Target, glutathione peroxidase from Agaricomycetes (the chain may be one domain of it): MAAKDLVESAIQENKVTVFSKSFCPYCKAAKSLFATNFPDVKLTVYELDQRDDGGDIQSYLAEKTGQRTVPNIFINQKHIGGNDSVQALHKKGELATLVA
Binder, the starting nanobody: QVQLVETGGGLVQPGGSLRLSCAASGFILSDHDMGWARQVPGKGLEWVSYILKTGFIDYQDSVKGRFTISRDNAKSTVYLQMNSLKPEDTAVYYCATLSPSFDEPFGMDSWGQGTQVTVSS

Here is the predicted structure of the unmutated complex.
Amino acid sequence: MAAKDLVESAIQENKVTVFSKSFCPYCKAAKSLFATNFPDVKLTVYELDQRDDGGDIQSYLAEKTGQRTVPNIFINQKHIGGNDSVQALHKKGELATLVA
Amino acid sequence: QVQLVETGGGLVQPGGSLRLSCAASGFILSDHDMGWARQVPGKGLEWVSYILKTGFIDYQDSVKGRFTISRDNAKSTVYLQMNSLKPEDTAVYYCATLSPSFDEPFGMDSWGQGTQVTVSS
């Protein structure tokens, strides 16, 4: 499966999609925010460091969004950004609205 | 310019404790995400702990429960308290700033000169 098809299907089929690296503290911080504050919201997580196609996925995400960094987060098919983006939205109360 | 100076290393017996200090200058510590890495003889560089400016803290599995990272922003200092030390903890320990791009090994981009920790009976 080509990286484009995998990414587009994941985003289309899931409410929250997180492209992540398992050792990255920013990725862990974002996942923790969701787990703590929205435990009933399903996160679909792709750990790019644990996949043979991880580099291809990351390259496609950079082409699609302009963001090469992780975490790379999508909610309701919209590109949200990284950890700083979801933390900021949560602080403003807007993340709850997005995941509702 | 960013400068990081590690102190507090030394020789210690297994089961002992050490507290490492990382004195930071040339930037405001509270604005930066920080971490510790170590260069293990014969094995290479590995991350040890992260402390983000938001308060998020993480540890490598092999040191969880034994090591504690902290920071004192007023003193511009990051600490690593190391308890229950083992021979495999022997390494040169480095303090570092984290890169927002997280592209460098373990996301670290500005490094100190390191301090030697030797755990030997």

The site on the target combined helical residues (Pro25, Tyr26, Lys28, Ala29, Ser32 and Gln58) with loop residues (Lys21, Phe23, Cys24, Thr69 and Val70). It was therefore a mostly nonpolar patch with positive charge at its edges. The starting nanobody met it with all three CDRs. In CDR1, Asp33 hydrogen-bonded to the target's Tyr26 and lay against it. In CDR2, Tyr50, Leu52 and Phe56 covered Pro25 and its neighbors, while Asp58 formed a salt bridge with Lys28. In CDR3, Phe102 sat against Phe23, Cys24, Pro25 and Tyr26. Nanobody residues are numbered sequentially along the chain. Everything here was computed, structures and outcomes alike: the rankings reflect a model's judgment of each interface, and no binding was measured.

The first mutant carried two substitutions, aspartate 58 to phenylalanine in CDR2 and proline 105 to lysine in CDR3. Asp58 held the salt bridge with the target's Lys28; Pro105 had no steady contact with the target. The double mutant was a better predicted binder than the start, and both substitutions were carried forward. Phe58 now lay against Pro25, Lys28 and Ala29, whereas Lys105 still touched nothing steadily. Elsewhere, binder Asp103 gained a salt bridge with Lys21, and the side chain of Tyr50 a hydrogen bond to the backbone of Phe23. A broad aromatic ring probably suited this patch better than a small acid, though the pair was never separated.

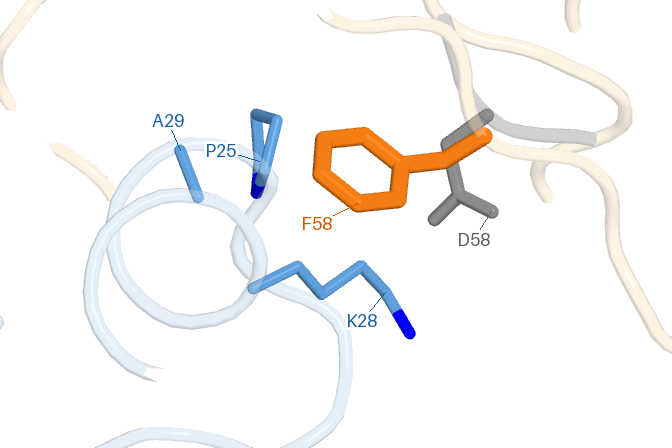
Close-up of aspartate 58 to phenylalanine, with the old side chain in gray, the new one in orange, and the target's Pro25, Lys28 and Ala29 in blue. Each close-up shows one of several predicted models, with close polar atoms joined by dashes; the description keeps to bonds found in a majority of the models.

Three substitutions were then made together: phenylalanine 58 to glycine, serine 99 to alanine and aspartate 103 to asparagine. Phe58 covered Pro25, Lys28 and Ala29, Ser99 only grazed Tyr26, and Asp103 paired with Lys21 and hydrogen-bonded to Gln58. Binding was predicted to be far worse, so the running best stood. The model no longer placed the nanobody with confidence, which leaves no new contacts to read. Glycine has no side chain to cover the patch and asparagine has no charge to offer Lys21, so either change could have contributed.

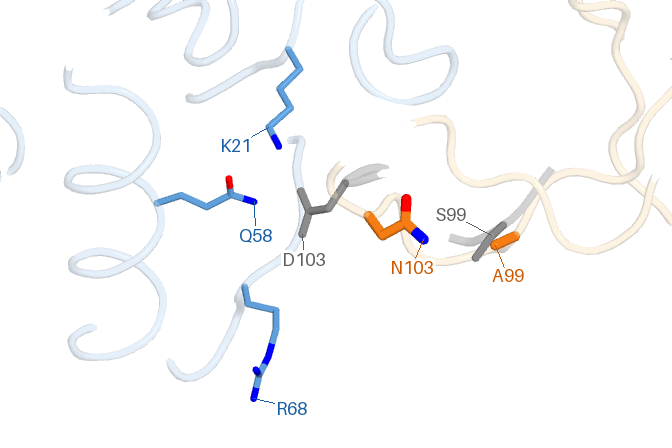
Close-up of aspartate 103 to asparagine and serine 99 to alanine, with the target's Lys21, Gln58 and Arg68 drawn.

Another triple mutant combined histidine 32 to tyrosine in CDR1, phenylalanine 56 to leucine in CDR2 and aspartate 109 to glutamate in CDR3. Only Phe56 was in steady contact with the target, resting on Ala29 and Gln87. The combination brought a predicted gain, and all three substitutions joined the running best. Leu56 kept Ala29 but let go of Gln87, Tyr32 and Glu109 made no steady contact, and binder Leu52 lost its packing on Pro25 and Tyr26. The contacts do not explain the improvement, and no single substitution can claim it.

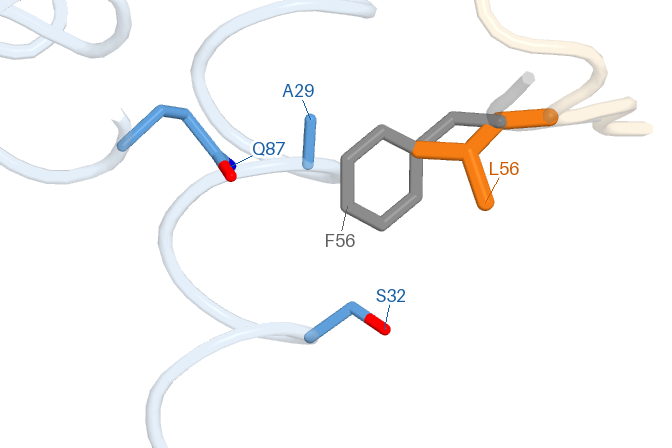
Close-up of phenylalanine 56 to leucine, with the target's Ala29, Ser32 and Gln87 drawn.

In CDR3, leucine 98 became proline, proline 100 became leucine and phenylalanine 106 became valine. Leu98 lay on the target's Pro25 and Tyr26, Pro100 on Tyr26, and Phe106 on Phe23. This mutant was a far poorer predicted binder and was dropped. No dependable pose remained. Moving a proline within a loop can change its shape, and valine is smaller than phenylalanine; the result fits either problem without telling them apart.

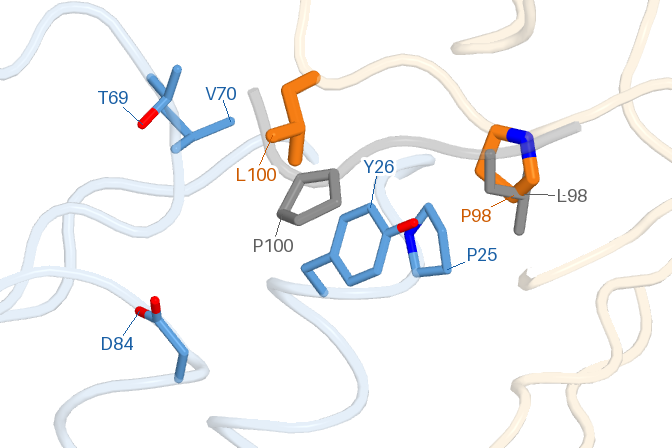
Close-up of leucine 98 to proline and proline 100 to leucine, with the target's Pro25, Tyr26, Thr69, Val70 and Asp84 drawn.

The following mutant replaced two acids, aspartate 33 with alanine and aspartate 103 with glutamine. Asp33 hydrogen-bonded to Tyr26 and packed against it; Asp103 bridged to Lys21, hydrogen-bonded to Gln58 and touched Val70. The model predicted a large loss, and the running best was kept. The arrangement at the interface could not be trusted afterward. Both substitutions removed a negative charge from a site bordered by lysines, which is a plausible cause, but the two were not tested apart here.

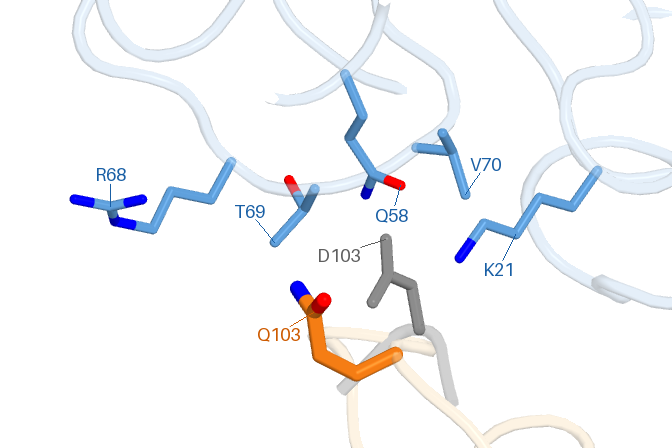
Close-up of aspartate 103 to glutamine, with the target's Lys21, Gln58, Arg68, Thr69 and Val70 drawn.

Aspartate was then introduced at three positions: phenylalanine 58, serine 101 and phenylalanine 106. Phe58 packed on the target's Lys28, Ser101 came only lightly against Thr69, and Phe106 covered Phe23. Predicted binding fell sharply, and none of the three was kept. The model gave no reliable placement. One likely difficulty is that an acid at 106 would swap a nonpolar ring for a charge beside the equally nonpolar Phe23.

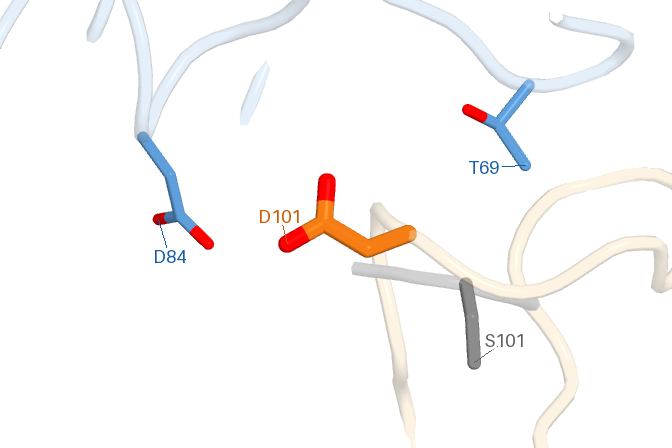
Close-up of serine 101 to aspartate, with the target's Thr69 and Asp84 drawn.

A single substitution came next, aspartate 33 to tyrosine in CDR1. The aspartate hydrogen-bonded to the target's Tyr26 and packed on it. On its own, this change was predicted to impair binding badly, and Asp33 was retained. The model lost its confident pose, so any contacts of Tyr33 are unknown. The tyrosine is much larger and lacks the acid's charge; since the smaller alanine had also appeared in a failed mutant, the missing acid is the more economical explanation.

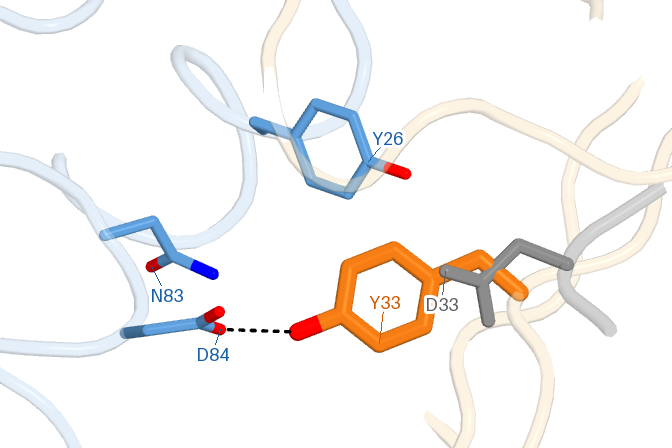
Close-up of aspartate 33 to tyrosine, with the target's Tyr26, Asn83 and Asp84 drawn.

Phenylalanine 58 and phenylalanine 106 were both changed to aspartate, this time with Ser101 left alone. As before, Phe58 rested on Lys28 and Phe106 on Phe23. The double mutant was predicted to bind far worse than the running best, which did not change. Again there was no pose to interpret. The loss therefore did not require the substitution at 101. Giving up two aromatic surfaces probably mattered, although the share owed to each remains open.

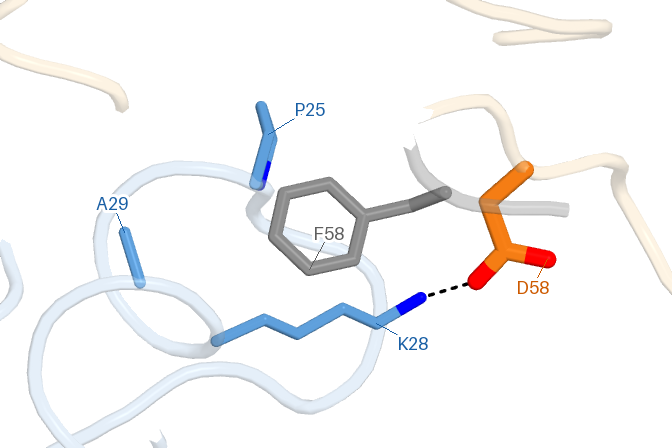
Close-up of phenylalanine 58 to aspartate, with the target's Pro25, Lys28 and Ala29 drawn.

Another single mutant took glycine 107 to lysine in CDR3. Gly107 made only slight contact with the target's Phe23. The substitution produced a large predicted loss and was rejected. With no trustworthy pose, the cause must be inferred: a long, charged side chain may not fit where glycine had none.

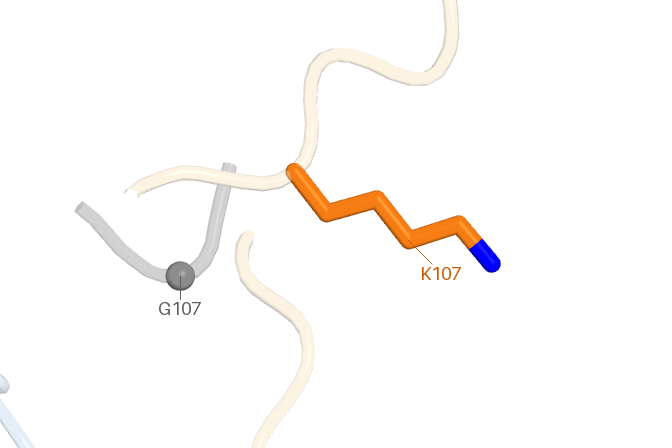
Close-up of glycine 107 to lysine, with the variant laid onto the earlier design's pose and no target residue close enough to be drawn.

Two modest trims were paired, leucine 52 to valine in CDR2 and serine 101 to glycine in CDR3. Leu52 brushed Pro25 and Ala29, and Ser101 brushed Thr69. Even so, the pair was a far poorer predicted binder, and the running best held. The pose was lost as well. Such light contacts do not account for so large a drop, and because the two were changed together, neither can be singled out as responsible.

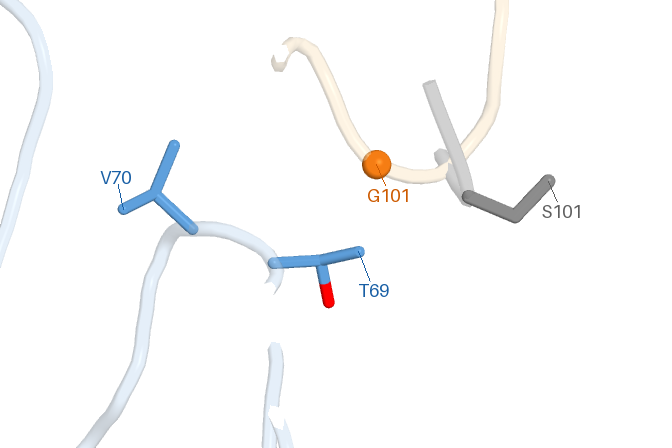
Close-up of serine 101 to glycine, with the variant laid onto the earlier design's pose and the target's Thr69 and Val70 drawn.

Isoleucine was placed at two positions, replacing aspartate 33 and phenylalanine 58. Asp33 held Tyr26 through its hydrogen bond and packing, and Phe58 lay on Lys28. Predicted binding was much worse, and neither substitution was carried forward. No confident interface survived. Isoleucine cannot supply the acid at 33, and the tyrosine mutant had already shown that changing this position alone could be enough for a heavy predicted loss; the effect of isoleucine at 58 is unresolved.

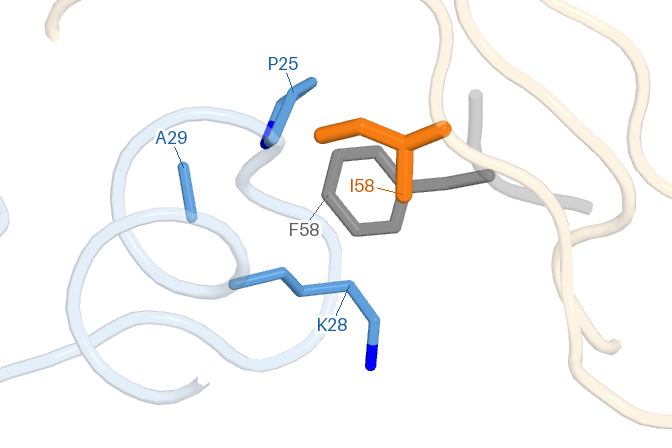
Close-up of phenylalanine 58 to isoleucine, with the target's Pro25, Lys28 and Ala29 drawn.

Tyrosine 50 to glutamine in CDR2 was combined with leucine 98 to isoleucine in CDR3. The side chain of Tyr50 hydrogen-bonded to the backbone of Phe23 and packed on Pro25 and Lys28; Leu98 packed on Pro25 and Tyr26. The mutant suffered a large predicted loss and was discarded, yet here the pose could still be read. Gln50 kept the hydrogen bond to Phe23 and the packing on Pro25, and it hydrogen-bonded to Lys28. Ile98 kept Tyr26 but lost Pro25, and binder Asp103 lost its hydrogen bond to Gln58. Leu52 and Phe58 even picked up contacts. Losing the aromatic ring at 50 may have hurt, but the contacts alone do not explain a drop of this size.

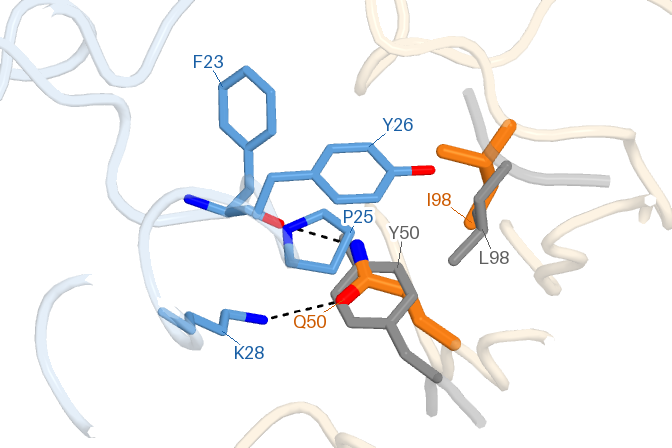
Close-up of tyrosine 50 to glutamine and leucine 98 to isoleucine, with the target's Phe23, Pro25, Tyr26 and Lys28 drawn.

Phenylalanine 102 to serine was tested alone in CDR3. Phe102 had packed on the target in the starting design, but in the running best it no longer had any steady contact. The substitution was predicted to improve binding by a wide margin, and Ser102 became part of the running best. The serine itself only skimmed Thr69, so direct contact explains little. Perhaps a small polar residue was simply more comfortable there than a large greasy ring with nothing to pack against.

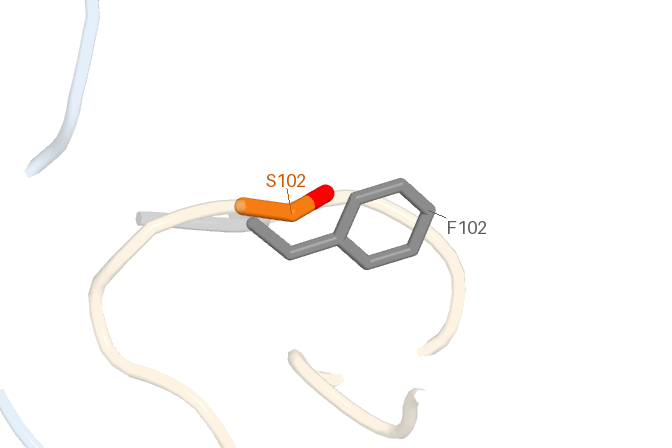
Close-up of phenylalanine 102 to serine, with no target residue close enough to be drawn.

Serine 101 to aspartate was also made on its own. Ser101 had a slight contact with the target's Thr69. Predicted binding was essentially unchanged, and the running best kept its serine. Asp101 made the same slight contact, consistent with a position at the margin of the interface.

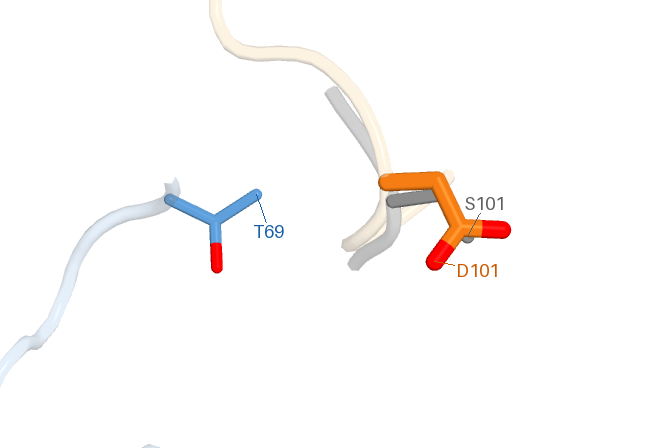
Close-up of serine 101 to aspartate, with the target's Thr69 drawn.

A further triple mutant joined tyrosine 50 to tryptophan, phenylalanine 58 to glutamate and serine 102 to lysine. Tyr50 hydrogen-bonded to the backbone of Phe23 and packed on Phe23, Pro25 and Lys28; Phe58 covered Lys28 and Ala29; Ser102 just reached Thr69. The mutant was predicted to bind far worse and was set aside. Its pose was not dependable. Glutamate could in principle attract Lys28, but it would give up the aromatic surface at 58, which may have cost more.

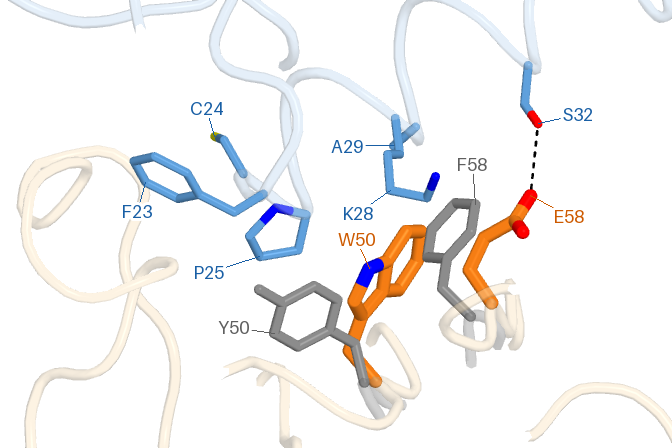
Close-up of tyrosine 50 to tryptophan and phenylalanine 58 to glutamate, with the target's Phe23, Cys24, Pro25, Lys28, Ala29 and Ser32 drawn.

Three polar replacements were made together: aspartate 33 to serine, leucine 98 to threonine and aspartate 103 to asparagine. Asp33 held Tyr26; Leu98 packed on Pro25 and Tyr26, with its backbone hydrogen-bonded to Tyr26; Asp103 paired with Lys21 and hydrogen-bonded to Gln58. The outcome was a severe predicted loss, leaving the running best in place. No confident pose was recovered. Both acids had lost their charge, a likely contributor, though the threonine cannot be excluded.

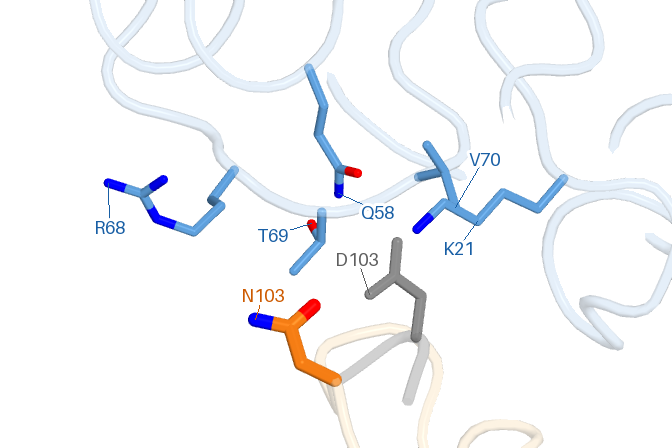
Close-up of aspartate 103 to asparagine, with the variant laid onto the earlier design's pose and the target's Lys21, Gln58, Arg68, Thr69 and Val70 drawn.

The overall best was the mutant completed by serine 102, which also carried Tyr32, Leu56, Phe58, Lys105 and Glu109. It was a far better predicted binder than the starting nanobody, with a confidently modelled interface.

Final nanobody: QVQLVETGGGLVQPGGSLRLSCAASGFILSDYDMGWARQVPGKGLEWVSYILKTGLIFYQDSVKGRFTISRDNAKSTVYLQMNSLKPEDTAVYYCATLSPSSDEKFGMESWGQGTQVTVSS

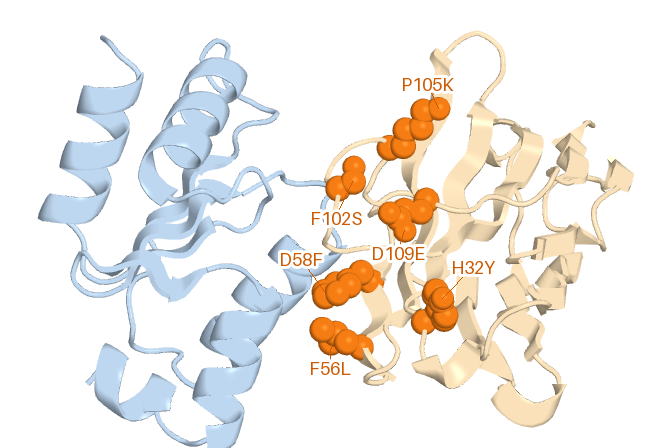
The whole final complex, with the target in pale blue, the binder in pale orange, and the side chains that differ from the start shown as orange spheres.

For this target, the predictions favor a nonpolar, partly aromatic binder surface flanked by well-placed acids. Aspartate at 33, facing the target's Tyr26, has the clearest support: tyrosine alone was costly, and alanine, isoleucine and serine all appeared in failed combinations. Aspartate at 103, facing Lys21 and Gln58, looks similarly valuable, but its neutral replacements were never tested alone.

Around Phe23, Pro25, Tyr26, Lys28 and Ala29, the predictions favor Tyr50, Phe58, Leu98 and Phe106. Every replacement tried at these positions in the improved designs accompanied a large predicted loss, always alongside other changes, so their individual weights are uncertain. Pro100 on Tyr26 and Leu56 on Ala29 also belong to the final interface, on thinner evidence. Trp47, in the framework, packs on Phe23 and Lys28 but was never varied.

Glycine is favored at 107, where lysine alone was harmful. At 102, small, polar serine clearly outranked phenylalanine, while 101 accepted serine or aspartate equally. The changes to avoid are neutralizing the acid at 33, adding bulk at 107, and, more tentatively, placing charge where Phe58 and Phe106 provide aromatic cover.